# Side-chain replacements in a minibinder against a DUF3109 family protein

Our target was a DUF3109 family protein from Chloroflexota, possibly a single domain of it: MPLKISPRLNDAEPIQRCGWPACKAACCVYGVWIDLDEQADLLAHADLIKPHLPPKRQDPARWFDGEIEPDRHTPSKQVTHTRVIRDRQHYGGSTCIFMRPDDYKCALQVAGEAAGEHPWRFKPFYCVLHPLDLDENGRIFLDEIRFMIDEPASCVRPAEGEVVLKELFAEELEYLLIRET

We started from this 71-residue minibinder: MRSRERLEEAIRLIREFARNRNRRRAVKRAVKSGDLFEFLARFFGLARLLPEFSDDELRELFERVRREYVQ

The predicted pose of the binder on its target:
């Protein structure tokens, strides 16, 4: 499906990008919906991913929770969800199973880098997109800043100057749009 | 703020939070585990509203959210 950008991304906002490691992997608090073809790709490369996870998380049978929902915006038209681990020590109360507790990096990104691939090779579409999302028409947009600023898991933070949103997220947009061609 | 207005404001804030699919799923899980209000207080302006609710108001809020997000 052709990926399009909402006019919303032409707006300028007083925000800045995620503050890893200080954010403690805010983007991973809720886990992620992942297309079934993406799930299959992760499972096919499980041996490349496992070494970057703590031992208790290395069994691929634990990586997904088995929920299936329709998603007309993804290639297989169906998504499942990564398993979410309860973590009362984390400010968010939970994290995606792929979040590494020791350094707050995503194991999927570390695995891509270690394999000599693009760092986003194994990252689900919605993780690359985060904190951007799809609107009801499947266009890439950013939600209202007032919700994003007050919600730490959103991975946007206040900034003194304004930035045009499509320029702030240009790397992600370029990556995602090139893949669609 | 009147009790009914406070309840409807809390419902509105939860709906805005839950417009995102991941956040909506997180609300659903929090209802099922019994942690809804602790969860919501971490991430929204509800931290200022929740202490003003009576036990009856909190029970009504919980049932409204459960009915809306859990089958």
């Amino acid at each position: 499906m052709p990926l399009k950008i909402s006019p919303r991304l032409n707006d300028a906002e007083p925000i800045q990008r995620c503050g890893w490691p200080a954010c403690k992997a805010a983007c991973c608090v809720y886990g992620v919906w992942i297309d079934l073809d993406e799930q299959a790709d992760l499972l096919a490369h499980a041996d490349l991913i496992k070494p970057h996870l703590p031992p208790k998380r290395q069994d691929p049978a634990r990586w997904f929770d088995g929920e299936i929902e329709p998603d007309r915006h993804t290639p297989s038209k169906q998504v499942t969800h990564t398993r979410v681990i309860r973590d009362r020590q984390h400010y968010g109360g939970s994290t995606c199973i792929f979040m590494r507790p020791d350094d707050y990096k995503c194991a999927l990104q570390v695995a891509g880098e270690a394999a000599g691939e693009h760092p986003w090779r194994f990252k689900p579409f919605y993780c690359v997109l985060h904190p951007l999302d799809l609107d009801e028409n499947g266009r890439i947009f950013l939600d209202e800043i007032r919700f994003m600023i007050d919600e730490p898991a959103s991975c946007v933070r206040p900034a003194e100057g304004e930035v045009v949103l499509k320029e702030l997220f240009a790397e992600e947009l370029e990556y995602l749009l090139i893949r669609e061609t | 703020m009147r009790s009914r207005e406070r309840l409807e404001e809390a419902i509105r804030l939860i709906r805005e939070f839950a417009r995102n699919r991941n956040r909506r799923r997180a609300v659903k899980r929090a209802v099922k585990s019994g942690d809804l209000f602790e969860f919501l207080a971490r991430f929204f302006g509800l931290a200022r509203l929740l202490p003003e609710f009576s036990d009856d108001e909190l029970r009504e809020l919980f049932e409204r959210v459960r009915r809306e997000y859990v089958q």

Let's look at the site. The target offered aromatic surfaces at Y30, W33, H81 and F147, acidic groups at D65, E67, E69, D71, D143 and E151, and a basic loop region running from R86 toward G92. The binder's second helix lay across the middle, with its first helix near target F147 and its third near target R86.

The structures were computed, and every shift in binding was a prediction, with no measurement behind it. Each trial made one replacement in the best design so far, which I'll call the parent sequence.

## R to Y at position 25

Replacing R with Y at position 25, in the binder's second helix, appeared to improve predicted binding greatly. The arginine had rested against target W33 and H81 and formed salt bridges with D65 and E67. The tyrosine kept both ring contacts, and both packed against and hydrogen-bonded to D65. An aromatic ring with a polar tip probably suited this mixed surface better than a flexible charge. Y25 entered the parent sequence.

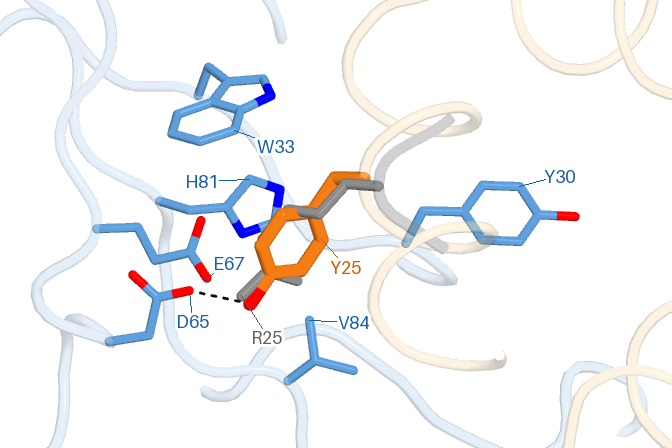
R to Y at position 25, with the old side chain in gray, the new one in orange, and target residues including W33, D65, E67 and H81 in blue. Each close-up shows one of several predicted models, with close polar atoms joined by dashes; the discussion ignores those that don't recur across predictions.

## A to E at position 26

With E in place of A at position 26, modelled recognition of the target was poorer than in the parent sequence. Both residues sat against target Y30, but with glutamate present, binder F39 lost its own contact with that ring. The longer, charged side chain may have crowded the spot. We kept alanine.

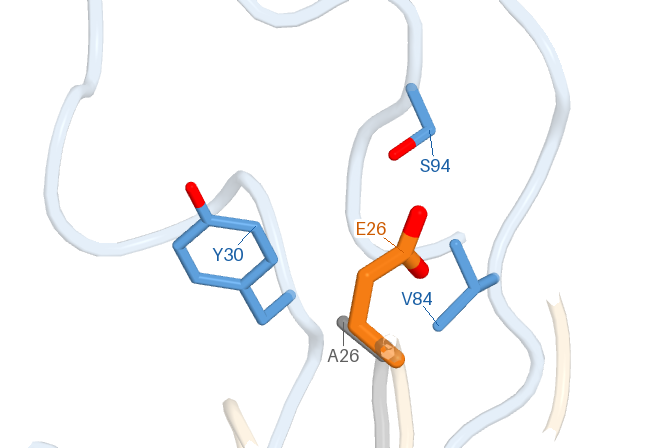
A to E at position 26, beside target Y30, V84 and S94.

## A to W at position 26

Changing A to W at position 26 weakened predicted binding. Tryptophan touched target Y30 and added a hydrogen bond to S94, yet binder F39 again came away from Y30. Two chemically different residues had now done the same thing, which suggested a problem of size. Alanine stayed.

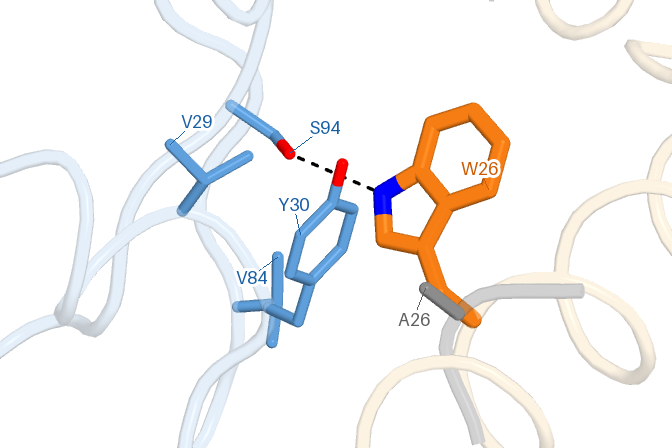
A to W at position 26, near target V29, Y30, V84 and S94.

## E to H at position 16

Over in the first helix, E to H at position 16 appeared to have no real effect on computed binding. Histidine lay against target F147, as glutamate had, and gained a hydrogen bond to D143. Meanwhile binder R19 lost its salt bridge to D143, so the changes may have cancelled. The parent sequence stood.

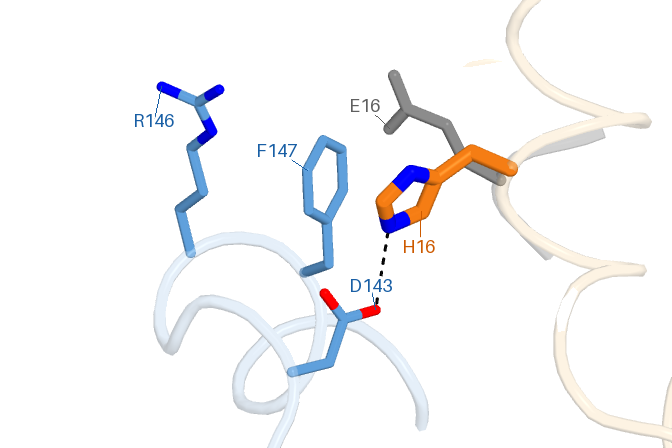
E to H at position 16, with target D143, R146 and F147.

## R to N at position 19

In the variant with R to N at position 19, predicted recognition was about equal to that of the parent sequence. The arginine, in the first helix, had paired with target D143, whereas asparagine only grazed it. That salt bridge seemed dispensable, though we retained R19.

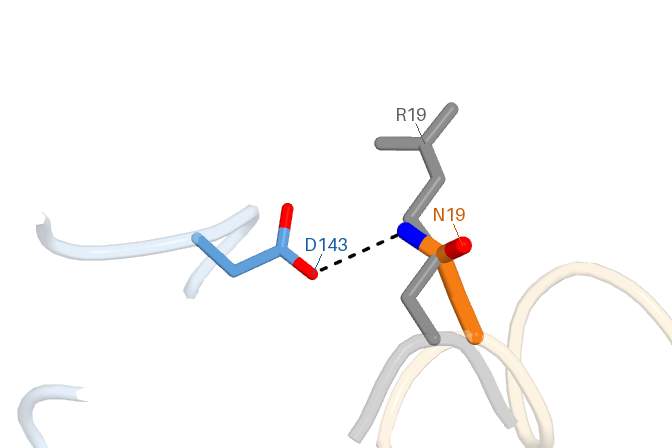
R to N at position 19, opposite target D143.

## Y to M at position 25

Replacing Y with M at position 25 sharply weakened modelled binding. Methionine still reached target W33 and H81, but gave up the packing and hydrogen bond at D65. Binder R21 also shifted, losing its bonds to target W33, E69 and P70 and turning toward Y126 and D133. Hydrophobic contact alone apparently could not stand in for tyrosine's ring and hydroxyl, so Y25 remained.

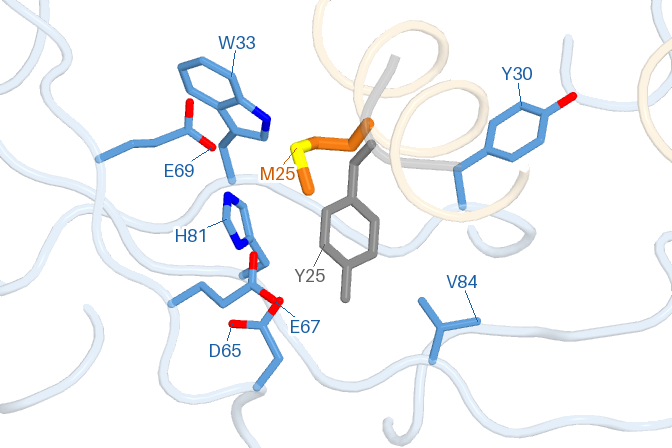
Y to M at position 25, among target W33, D65, E67 and H81.

## D to E at position 56

D to E at position 56 appeared to leave predicted binding unchanged. This position lay in the binder's fifth helix, and neither acid made lasting contact with the target. We left D56 in place.

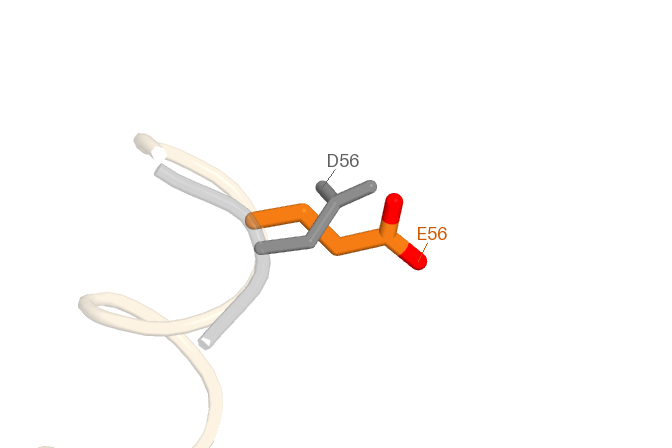
D to E at position 56, with no target residue near enough to be drawn.

## E to L at position 38

With E changed to L at position 38, in the third helix, computed recognition fell below that of the parent sequence. Glutamate had only brushed target R88, and leucine found no stable partner. Losing an acid near a basic loop may have mattered, but such faint contacts did not really explain the result. E38 stayed.

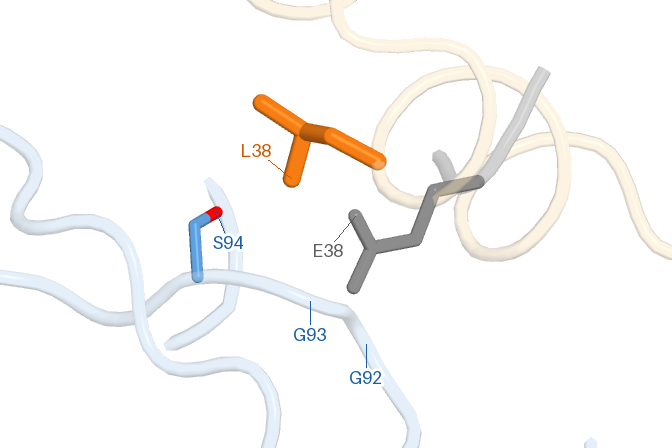
E to L at position 38, with the old binder superimposed on the new pose, near target G92, G93 and S94.

## N to D at position 22

N to D at position 22 improved predicted binding. In the parent sequence, this second-helix asparagine had packed against target V32 and hydrogen-bonded to the backbone of W33. Aspartate preserved both contacts and added a hydrogen bond to H81. A carboxylate of nearly the same shape was plausibly a better acceptor for these groups. We carried D22 forward alongside Y25.

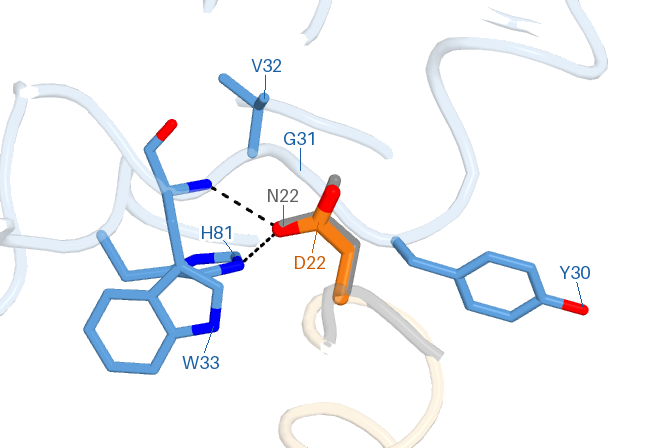
N to D at position 22, with target G31, V32, W33 and H81.

## R to N at position 21

Next door, R to N at position 21 appeared to impair modelled binding severely. Arginine had made salt bridges with target E69 and D71 and a hydrogen bond to the backbone of P70. With asparagine, only the bond from the binder's backbone to target W33 survived. A new salt bridge from binder K28 to target E69 did not compensate. The acidic loop seemed to need arginine's reach and charge, and we kept R21.

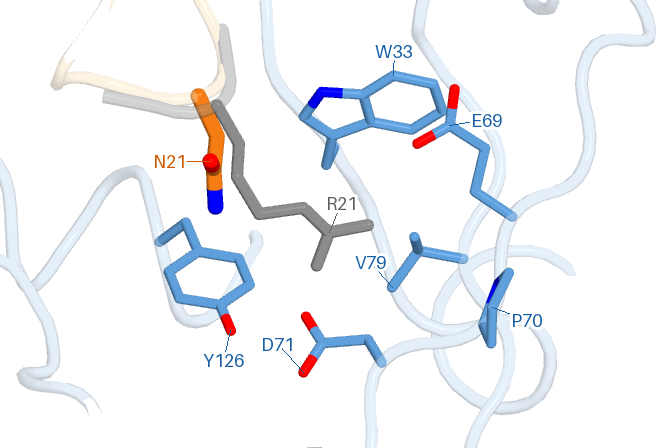
R to N at position 21, facing target W33, E69, P70 and D71.

## F to D at position 39

In the variant carrying F to D at position 39, predicted recognition roughly matched the parent sequence. This third-helix residue exchanged packing against target Y30 for a salt bridge with R86. One kind of contact may simply have paid for the other. F39 was retained.

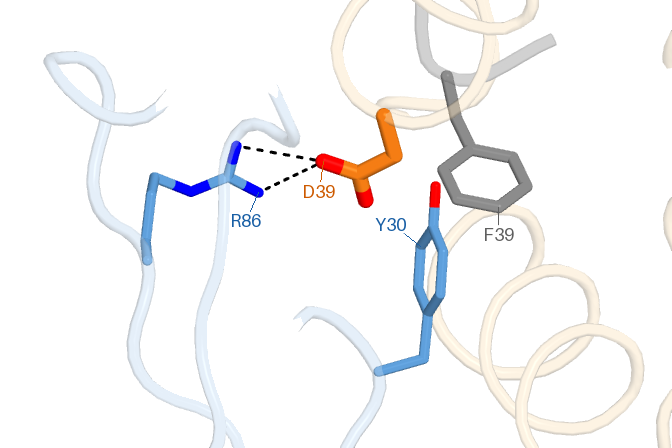
F to D at position 39, with target Y30 and R86.

## E to D at position 16

Shortening E to D at position 16 had essentially no effect on computed binding. In the current parent sequence, glutamate formed a salt bridge with target R146 and leaned on F147. Aspartate lost the bridge and scarcely reached the ring. Together with the histidine result, this suggested a tolerant position, and E16 stayed.

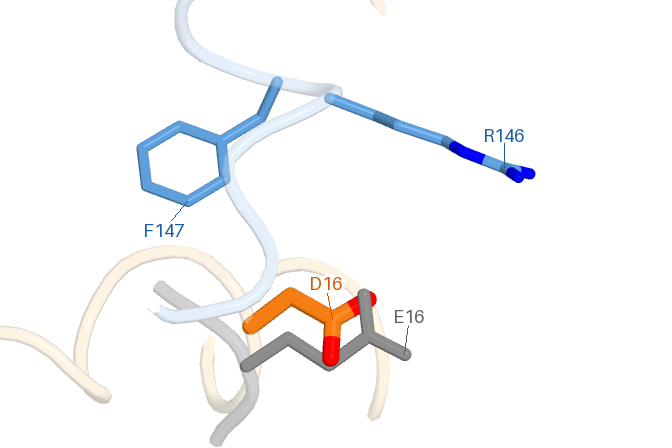
E to D at position 16, beside target R146 and F147.

## R to D at position 19

R to D at position 19 appeared to impair predicted binding. Where arginine had paired with target D143, aspartate put one negative charge close to another. Since neutral asparagine had been tolerated, repulsion was a likelier cause than the missing salt bridge. We kept R19.

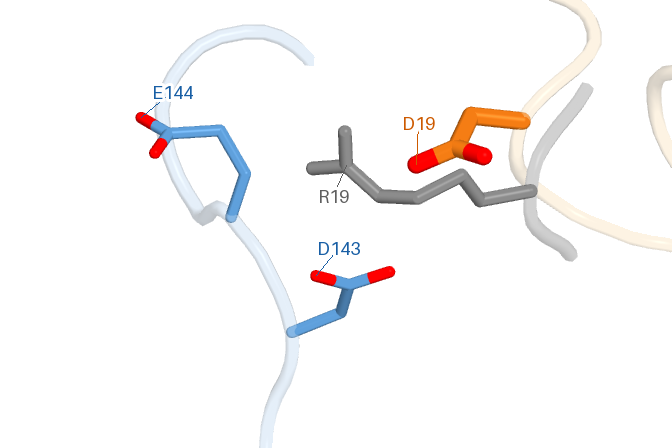
R to D at position 19, near target D143 and E144.

## R to Y at position 29

With R replaced by Y at position 29, in the second helix, modelled recognition was poorer than in the parent sequence. Tyrosine maintained the contact with target V84 and added a hydrogen bond to the backbone of R86. However, binder F17, R19 and R21 lost contacts with target Y30, D143 and W33, respectively. The ring may have nudged the binder out of position. R29 remained.

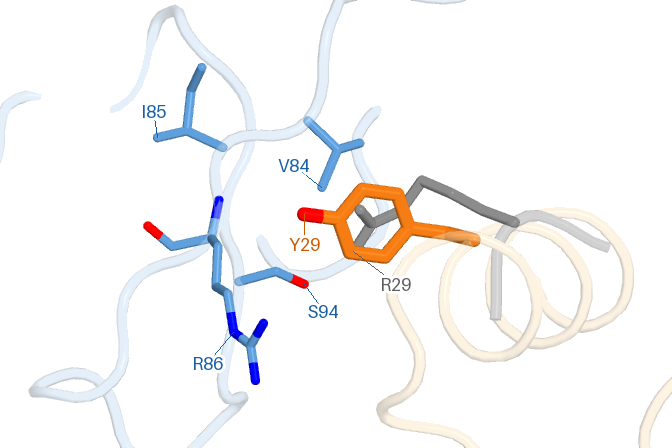
R to Y at position 29, with target V84, I85, R86 and S94.

## D to W at position 22

D to W at position 22 greatly weakened predicted binding. Aspartate's contacts with target V32, W33 and H81 disappeared, and tryptophan settled against Y30, H130, M148, E151 and A153 instead. Binder R21 also let go of target E69 and P70. The bulky ring probably could not fit the small polar site, and its new packing did not make up the loss. D22 stayed.

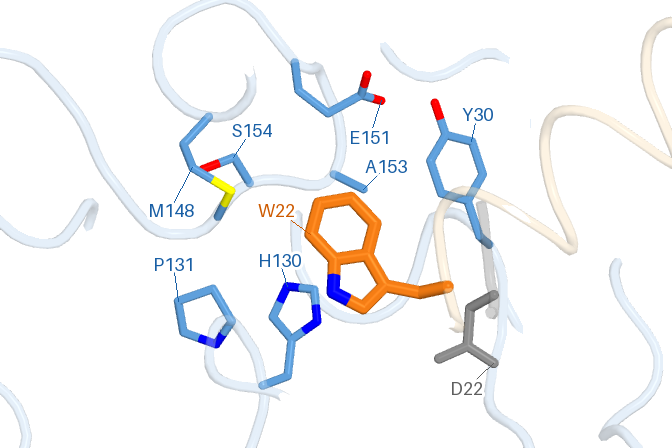
D to W at position 22, with target Y30, H130, M148, E151 and A153.

## F to L at position 43

F to L at position 43, in the loop after the third helix, appeared to improve computed binding. Phenylalanine had packed against target Y30 and G92, while leucine only skimmed Y30 and E151. Elsewhere, binder Y25 gained contact with target E67. The smaller residue may have let the binder settle, although the local contacts did not account for the gain. L43 joined the parent sequence.

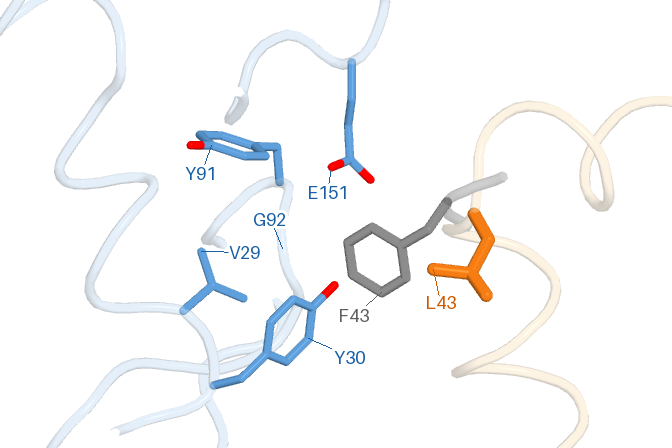
F to L at position 43, near target Y30, Y91, G92 and E151.

## What this target wants from a binder

The best design combined Y25, D22 and L43, and was predicted to bind far better than the starting one, with a confidently modelled interface: MRSRERLEEAIRLIREFARNRDRRYAVKRAVKSGDLFEFLARLFGLARLLPEFSDDELRELFERVRREYVQ

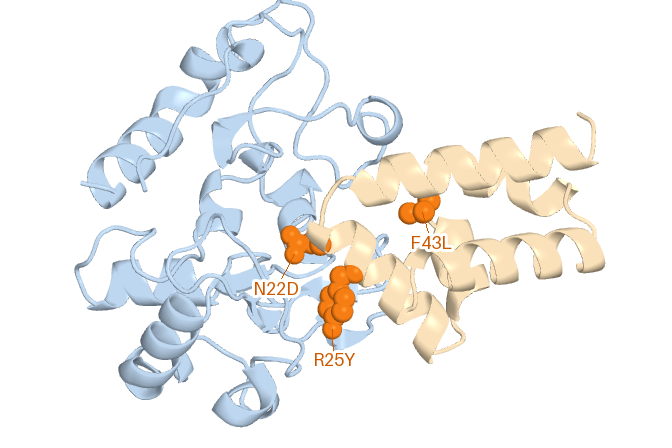
The whole final complex, with the target in pale blue, the binder in pale orange, and side chains that differ from the start as orange spheres.

So what did the predictions favor? They placed the heart of the interface on the binder's second helix. Position 21 called for a long, positive side chain reaching target E69 and D71. Position 22 called for a small hydrogen-bond acceptor, preferably aspartate, at target H81 and the W33 backbone. Position 25 did best with tyrosine, lying against target W33 and H81 and bonding to D65. Position 26 favored a small residue against target Y30.

Around that core, the predictions preferred arginine to tyrosine at binder position 29, glutamate to leucine at 38, and leucine to phenylalanine at 43. Positions 16, 39 and 56 tolerated the replacements we tried. The models argued against bulk at 22 or 26, a short neutral residue at 21, a purely hydrophobic chain at 25, and an acid at 19 facing target D143.